Q: Which surface of the target does this antibody Fv cover? The target is a DUF1922 domain-containing protein from the TACK group.

Target: MTKWKRFSDVNAMTAFVIVGCQKCGGLSVAKIGQKTKMCPYCGTRIRLDKAKRLASANNAREASIILRKLKEKAAEKR

Starting design: VH: QVQLVQSGAEVKKPGASVKVSCKAFGYTFTSYGIHWVRQAPGQGLEWVGWIAPGSGTTNYAQKFQGRVTMTRDTSISTAYMELSRLRSDDTAVYYCARQDDAFESLDIWGQGTMVTVSS VL: DIQMTQSPSSVSASVGDRVTIACRASESIDSNLNWYQQRPGKAPQLLIYAAHTLESGVPSRFSGSGSGTDFTLTINSLQPEDFATYYCQQNQGFPLTFGGGTKLEIK

Backbone model:
């Protein structure tokens, strides 16, 4: 439990979340602790403290894989 | 085979305009941003701007505000950059590059378009 | 605007050498840093994203490190194809900005 939250144990890596844009619904990756980011789809500023978080990842590679899977799942529901 | 293919080289006089095209292949054009980056001879890379092809939303570097227009035609998966009131220091290779949707890196680049501005 | 300062501007090295290139941001960009390789006469190619993640197909002799403001690209055991110009680039926010480049030349 506490080991997971110690920043010294994740010193080479950045924790990530998959978020949805409040304007267009597009899914993208944000870093935990980041306050805002620009949506890569519509350019709207996403407020990360209020954004819907769909998943989390421990590293960039894992975040990319999860994002792709979530986008594929969304496409299947069309 | 994901790729970006740009229009051919242009030679222009000062005061003219140039419009460069960037056609996307092998992926869903509206799902990825397009950036324009230029490189003057012997110099480094300079960001010109970005367009979101789905919405048409743009963002331009301040030095190009009022002179650059970025557009797209989603029916042919093509992005455009038009630069007006050309001057000799606009001579450069202009690249389009795809923005990756996970980490917003520029993961696919066009071959570049040389724009030469001379009197 | 976030300024990216890259050093050195050029470096001479031999095949087999280890080379380190530095990149500094004028404010924290967390890990929102990318590295590109540009061979003479070619478009840039993505090497590393998110400061330390190798793009698919990039040899493991390349590595990136750092976070916040100070970043490093390291090339272990240089190969002939590694002689090129390297750029760092931040994507924390618009405008996107690049470092001035580091030209890696054969000694």
């Amino acid at each position: 439990m506490t080991k997971w939250k110690r920043f010294s144990d994740v010193n080479a890596m950045t924790a990530f979340v998959i978020v949805g844009c409040q304007k267009c619904g597009g899914l993208s990756v944000a870093k935990i602790g980041q306050k805002t980011k620009m949506c890569p789809y519509c350019g709207t500023r996403i407020r990360l403290d209020k954004a819907k978080r769909l998943a989390s990842a421990n590293n960039a590679r894992e975040a990319s894989i999860i994002l792709r899977k979530l986008k594929e799942k969304a496409a299947e529901k069309r | 085979q994901v790729q970006l293919v740009q229009s051919g080289a242009e030679v222009k006089k000062p005061g003219a305009s140039v419009k460069v095209s960037c056609k996307a292949f092998g992926y869903t054009f509206t799902s990825y941003g397009i950036h324009w980056v230029r490189q003057a001879p012997g110099q480094g890379l300079e960001w010109v701007g970005w367009i979101a092809p789905g919405s048409g939303t743009t963002n331009y570097a301040q030095k190009f505000q009022g002179r650059v227009t970025m557009t797209r035609d989603t029916s042919i998966s093509t992005a455009y950059m038009e630069l007006s009131r050309l001057r000799s220091d606009d001579t450069a290779v202009y690249y389009c590059a795809r923005q990756d949707d996970a980490f917003e890196s520029l993961d696919i680049w066009g071959q570049g378009t040389m724009v030469t501005v001379s009197s | 605007d976030i300024q990216m300062t890259q050093s050195p501007s050029s470096v001479s090295a031999s095949v087999g050498d280890r080379v380190t290139i530095a990149c500094r941001a004028s404010e924290s960009i967390d890990s929102n840093l990318n590295w590109y390789q540009q061979r003479p006469g070619k478009a840039p190619q993505l090497l590393i994203y998110a400061a330390h993640t190798l793009e698919s197909g990039v040899p493991s002799r390349f590595s990136g490190s750092g976070s916040g403001t100070d970043f490093t690209l390291t090339i272990n055991s240089l190969q002939p194809e590694d002689f090129a110009t390297y750029y760092c680039q931040q994507n924390q926010g618009f405008p996107l900005t690049f470092g001035g480049g580091t030209k890696l030349e054969i000694k």

A: It covers strands, loops and a helical face, mixing hydrophobic side chains with lysines. All structures and binding changes here are computed, and none is confirmed by measurement. Numbering is sequential along each chain; binder residues carry VH or VL, and unprefixed residues are the target's.

Q: What happens in the first trial, VH p.Ala102Asp with VL p.Asn32Asp?

A: VH Ala102 rests against helical Ser64, and VL Asn32 grazes Gln34. Computed binding goes down sharply, and no reliable pose emerges. Burying a charge at VH 102 may be costly, but the two swaps are not separated.

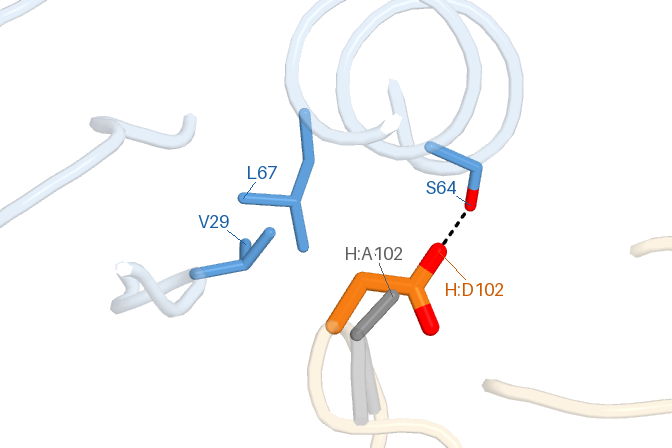
VH p.Ala102Asp, with the old side chain gray, the new one orange, and target Val29, Ser64 and Leu67 blue. These views use one predicted model apiece and draw its polar contacts as dashes; only those that persist from model to model count as bonds in the text.

Q: And VH p.Ala102Trp/p.Phe103Gln?

A: Both lie in CDR-H3, where the alanine meets Ser64 and the phenylalanine nestles among Phe16, Val29 and Ala60. The pair ranks far lower than the start. Its placement is uncertain; crowding and lost hydrophobic contact are both plausible causes.

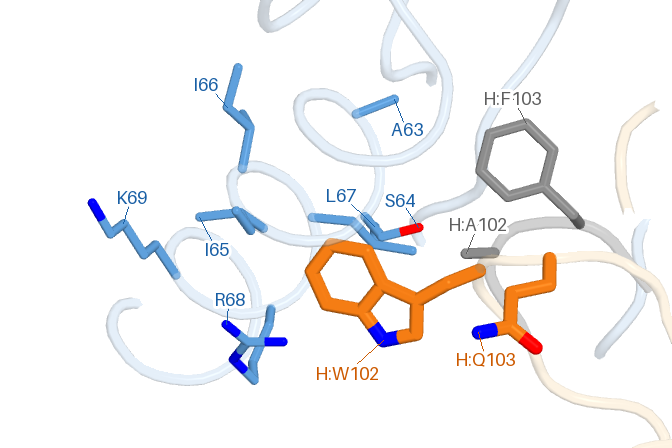
VH p.Ala102Trp/p.Phe103Gln, overlaid on the earlier pose near Ser64, Leu67 and Arg68.

Q: What about VL p.Thr53Val?

A: This CDR-L2 threonine only brushes Ala60. Computed binding is essentially unchanged, so the start remains the running best. Valine sits more snugly against Ala60, apparently too small a gain to matter.

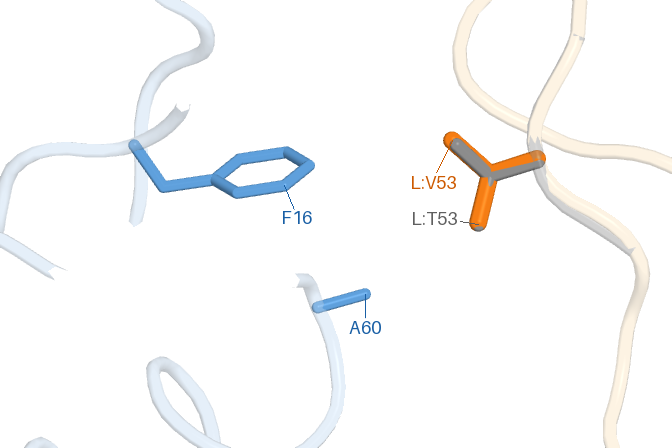
VL p.Thr53Val near Phe16 and Ala60, with the old binder overlaid on the new pose.

Q: How does VH p.Asp101Trp fare?

A: This CDR-H3 aspartate forms a salt bridge with helical Lys71. The swap is strongly disfavored by the calculation. There is no dependable pose, but tryptophan cannot pair with a charge as aspartate does, and its bulk may add to the cost.

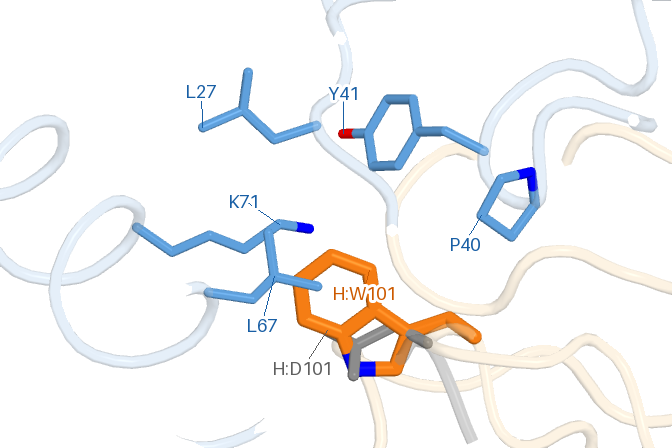
VH p.Asp101Trp beside Tyr41, Leu67 and Lys71.

Q: What of VH p.Ser31Tyr with VL p.Asp30Gly?

A: VH Ser31 in CDR-H1 skims Tyr41, while VL Asp30 in CDR-L1 has no consistent partner. The variant is predicted to bind worse. It cannot be placed with confidence, and those sparse contacts do not explain the loss.

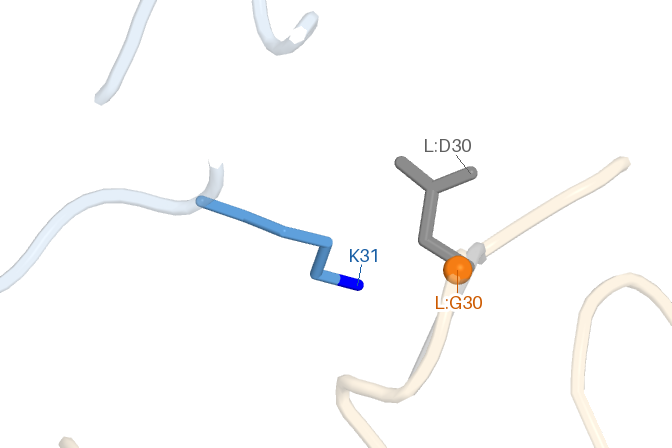
VL p.Asp30Gly, overlaid on the earlier pose near Lys31.

Q: And VH p.Asp101Tyr/p.Phe103Leu?

A: These replace the partner of Lys71 and the ring lying on Phe16, Val29 and Ala60. The design ranks lower, with no trustworthy pose. The missing charge, the smaller hydrophobic side chain or both could be responsible.

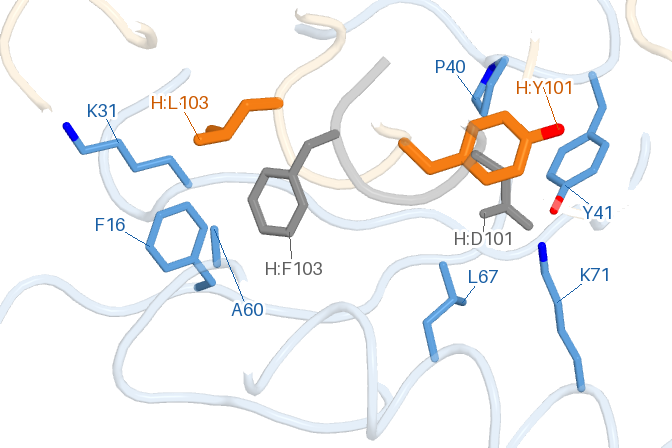
VH p.Asp101Tyr/p.Phe103Leu with Phe16, Tyr41, Ala60 and Lys71.

Q: What does VH p.Phe103Val do alone?

A: The phenylalanine spans Phe16 and Val29 on the strands and Ala60 on the helix. With valine, a much weaker binder is expected. Its contacts are uncertain, but a short, branched side chain probably cannot fill that patch, despite being hydrophobic.

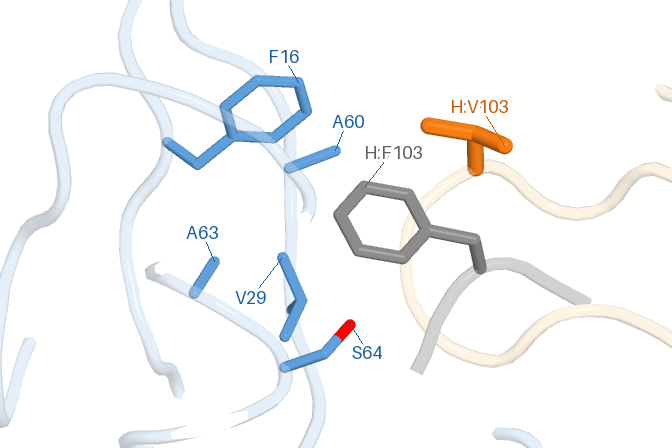
VH p.Phe103Val among Phe16, Val29 and Ala60.

Q: How about VH p.Ala52Ile with VL p.Phe94Leu?

A: VH Ala52 in CDR-H2 hardly reaches Tyr41, and VL Phe94 in CDR-L3 leans on Met38. The pair ranks level with the start and is not kept. Isoleucine contacts Tyr41 and Cys42, and leucine retains Met38, so the effects may be small or may cancel.

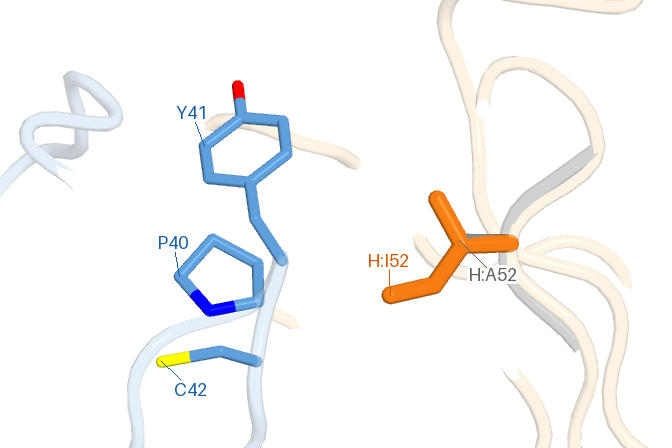
VH p.Ala52Ile near Pro40, Tyr41 and Cys42, with the old binder overlaid on the new pose.

Q: And VH p.Ser31Asp/p.Ala52Tyr?

A: Both old residues make only glancing contact with Tyr41. Computed binding goes up, and this becomes the running best. VH Tyr52 now lies against Tyr41, while VH Asp31 stays peripheral. Aromatic packing is a likely contributor, though neither swap is tested alone.

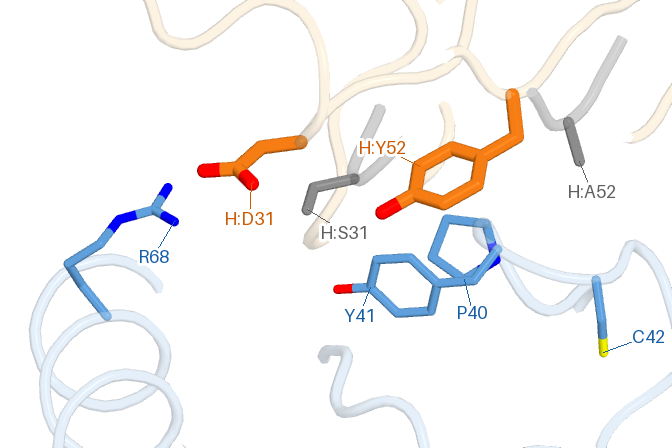
VH p.Ser31Asp/p.Ala52Tyr with Pro40, Tyr41, Cys42 and Arg68.

Q: What does VL p.Asn32Thr do on that background?

A: In the running best, this CDR-L1 asparagine hydrogen-bonds to Gln34. The swap is favored by the calculation and carried forward. Threonine only grazes Gln34, so the contacts leave the gain unexplained.

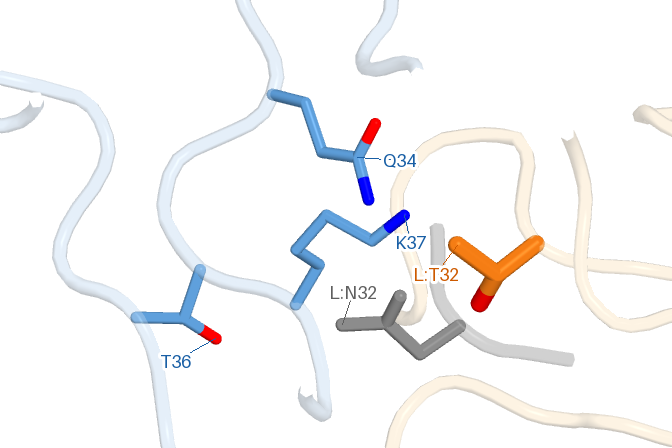
VL p.Asn32Thr near Gln34, Thr36 and Lys37.

Q: What about VH p.Tyr52Phe with VL p.Phe94Arg?

A: The old rings rest on Tyr41 and Met38, respectively. Computed binding holds steady, and neither swap is kept. Both contacts persist, VL Gln92 gains hydrogen bonds to Thr36 and Arg45, and VH Ala102 shifts its packing from Ser64 to Val29. The hydroxyl of VH Tyr52 seems dispensable.

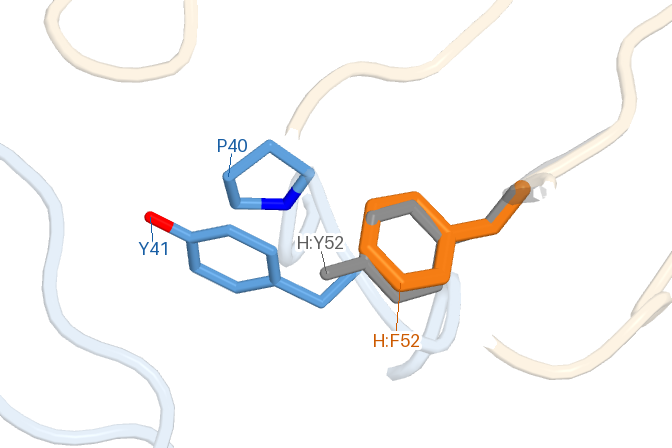
VH p.Tyr52Phe beside Pro40 and Tyr41.

Q: And VL p.His52Ile?

A: This CDR-L2 histidine lightly touches Lys31. The variant ranks about the same, leaving the running best in place. Isoleucine finds no lasting partner, while the backbone of VL Leu54 gains a hydrogen bond to Arg61. The histidine probably contributes little.

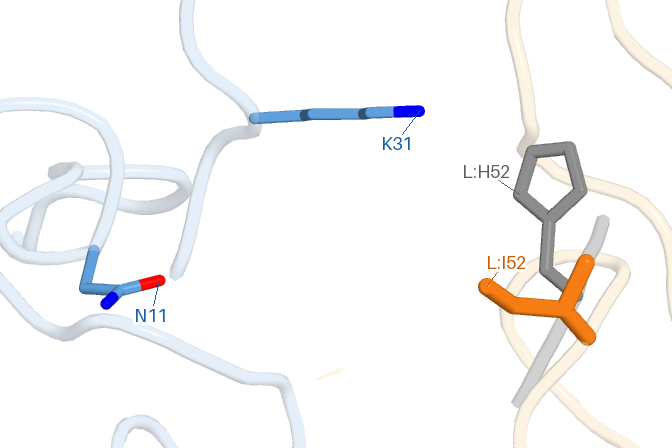
VL p.His52Ile near Asn11 and Lys31.

Q: How does VH p.Ala102Trp do by itself?

A: The alanine sits against Ser64, and its backbone hydrogen-bonds to that of Val29. Tryptophan is predicted to bind far worse, and no clear pose results. With the backbones so close, there is probably too little room for it.

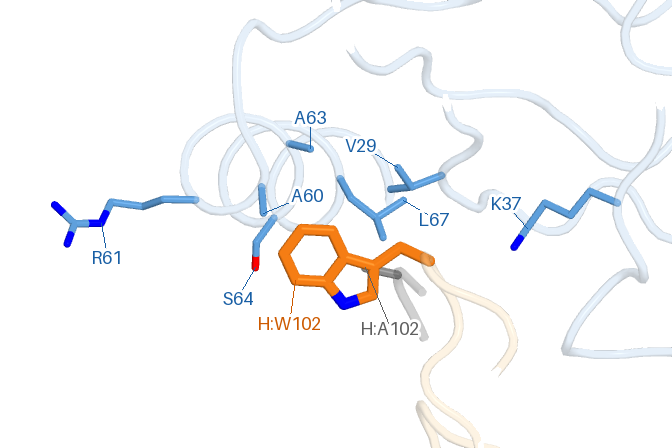
VH p.Ala102Trp among Val29, Lys37, Ser64 and Leu67.

Q: What happens with VL p.Thr53Glu?

A: Here the threonine rests on Ala60. The variant ranks higher and becomes the running best. Glutamate keeps that contact, VL Tyr49 joins it on Ala60, and VL Gln92 bonds to Thr36. VH Ala102 trades Ser64 packing for Val29, and VL Ser31 loses a hydrogen bond to Lys31. Since valine makes no difference in the earlier trial, negative charge near Lys31 may help, although no salt bridge appears.

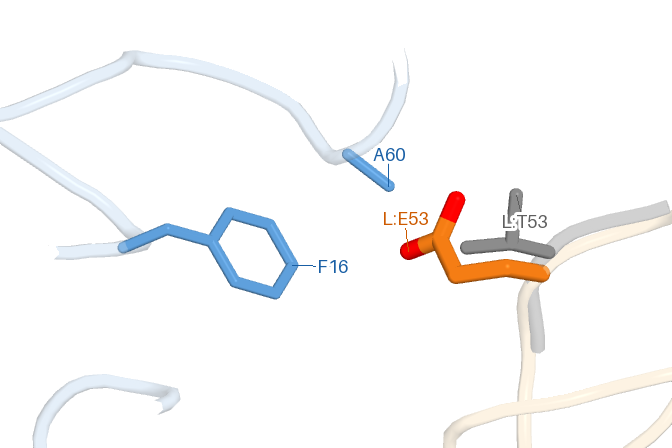
VL p.Thr53Glu beside Phe16 and Ala60.

Q: And VH p.Asp101Leu?

A: The aspartate touches Tyr41 and pairs with Lys71. Computed binding goes down. Leucine still meets Lys71 but without the salt bridge, and VH Ala102 regains Ser64 while losing its backbone bond to Val29. Together with the tryptophan and tyrosine variants, this suggests the charge matters.

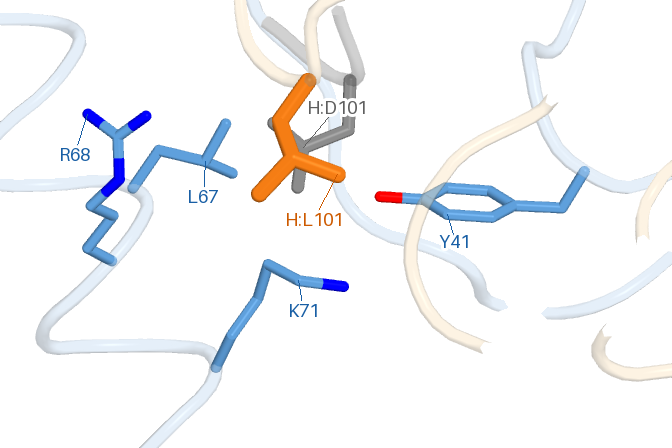
VH p.Asp101Leu with Tyr41, Leu67, Arg68 and Lys71.

Q: What of VH p.Thr57Asn/p.Ala102Tyr?

A: VH Thr57 in CDR-H2 skims Tyr41 and Cys42, while VH Ala102 holds Val29 through packing and the backbone bond. This pair is expected to be a weaker binder. Asparagine stays peripheral; tyrosine contacts Val29 and Ser64 but loses the bond, perhaps because its bulk pushes the backbones apart.

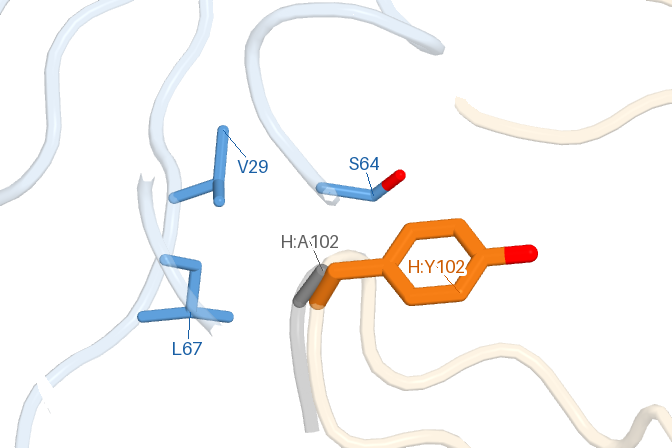
VH p.Ala102Tyr near Val29, Ser64 and Leu67.

Q: How about VH p.Glu104Asn with VL p.His52Asn?

A: VH Glu104 in CDR-H3 forms a salt bridge with Lys37 and touches Pro40; VL His52 here hydrogen-bonds to Lys31. The pair is predicted to bind better, and both swaps are kept. VH Asn104 hydrogen-bonds to Lys37 and the Met38 backbone, and VL Asn52 keeps the Lys31 bond. The VH Ala102 backbone also bonds to Lys37 and VL Glu53 reaches Phe16, though VH Gln99 loses its bond to the Pro40 backbone. The new network may outweigh the salt bridge, but neither swap can take sole credit.

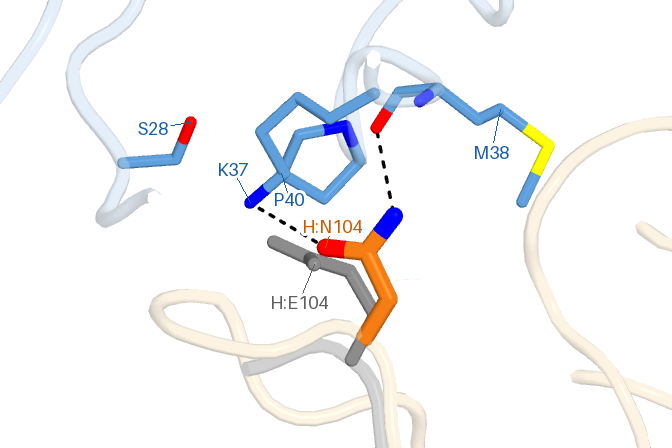
VH p.Glu104Asn with Ser28, Lys37, Met38 and Pro40.

Q: And VL p.Ser31Asn/p.Asn52Asp?

A: The serine lies against Lys31, and the asparagine hydrogen-bonds to it. Computed binding hardly moves, so the running best stands. VL Asn31 keeps the contact, and both VL Asp52 and VL Glu53 form salt bridges with Lys31. The cost of stripping water from those charges may offset their attraction.

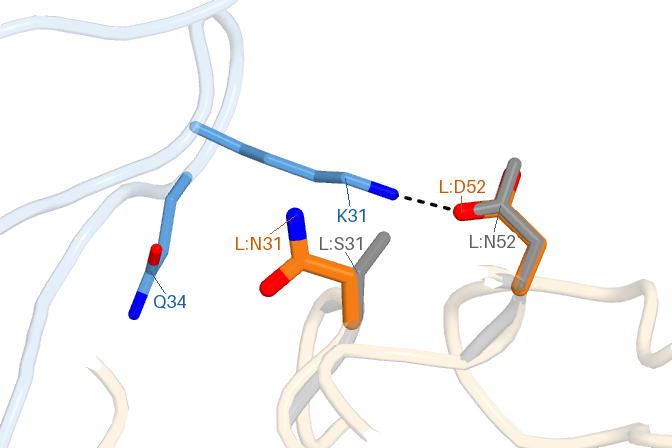
VL p.Ser31Asn/p.Asn52Asp near Lys31 and Gln34.

Q: Which design is best overall?

A: The one carrying VH p.Ser31Asp/p.Ala52Tyr/p.Glu104Asn and VL p.Asn32Thr/p.His52Asn/p.Thr53Glu. It is predicted to bind far better than the start, with a confidently modelled interface.

Its sequence: VH: QVQLVQSGAEVKKPGASVKVSCKAFGYTFTDYGIHWVRQAPGQGLEWVGWIYPGSGTTNYAQKFQGRVTMTRDTSISTAYMELSRLRSDDTAVYYCARQDDAFNSLDIWGQGTMVTVSS VL: DIQMTQSPSSVSASVGDRVTIACRASESIDSTLNWYQQRPGKAPQLLIYAANELESGVPSRFSGSGSGTDFTLTINSLQPEDFATYYCQQNQGFPLTFGGGTKLEIK

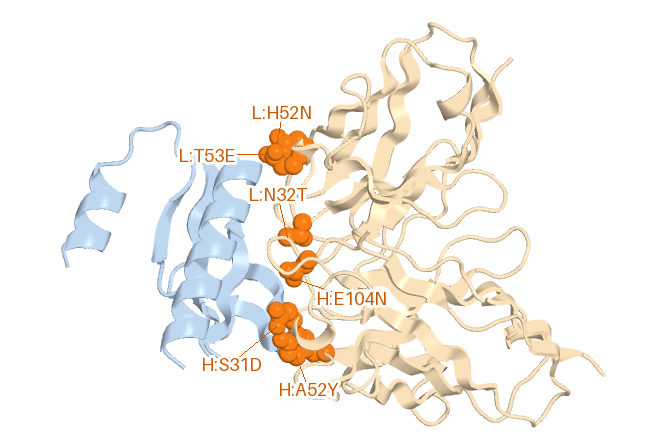
The whole complex, with the target pale blue, the binder pale orange, and side chains that differ from the start as orange spheres.

Q: What does this target want from a binder?

A: The predictions favor an interface centred on CDR-H3: an acid at VH 101 for Arg68 and Lys71, a small residue at VH 102 whose backbone can reach Val29, and phenylalanine at VH 103 across Phe16, Val29 and Ala60. Around it, they favor threonine at VL 32 and glutamate at VL 53. On the evidence of paired swaps, they also favor an aromatic ring at VH 52 against Tyr41 and hydrogen-bonding asparagines at VH 104 and VL 52, while VL 94 appears tolerant. They disfavor removing the charge at VH 101, enlarging VH 102 or shrinking VH 103, and extra salt bridges to Lys31 bring no predicted gain.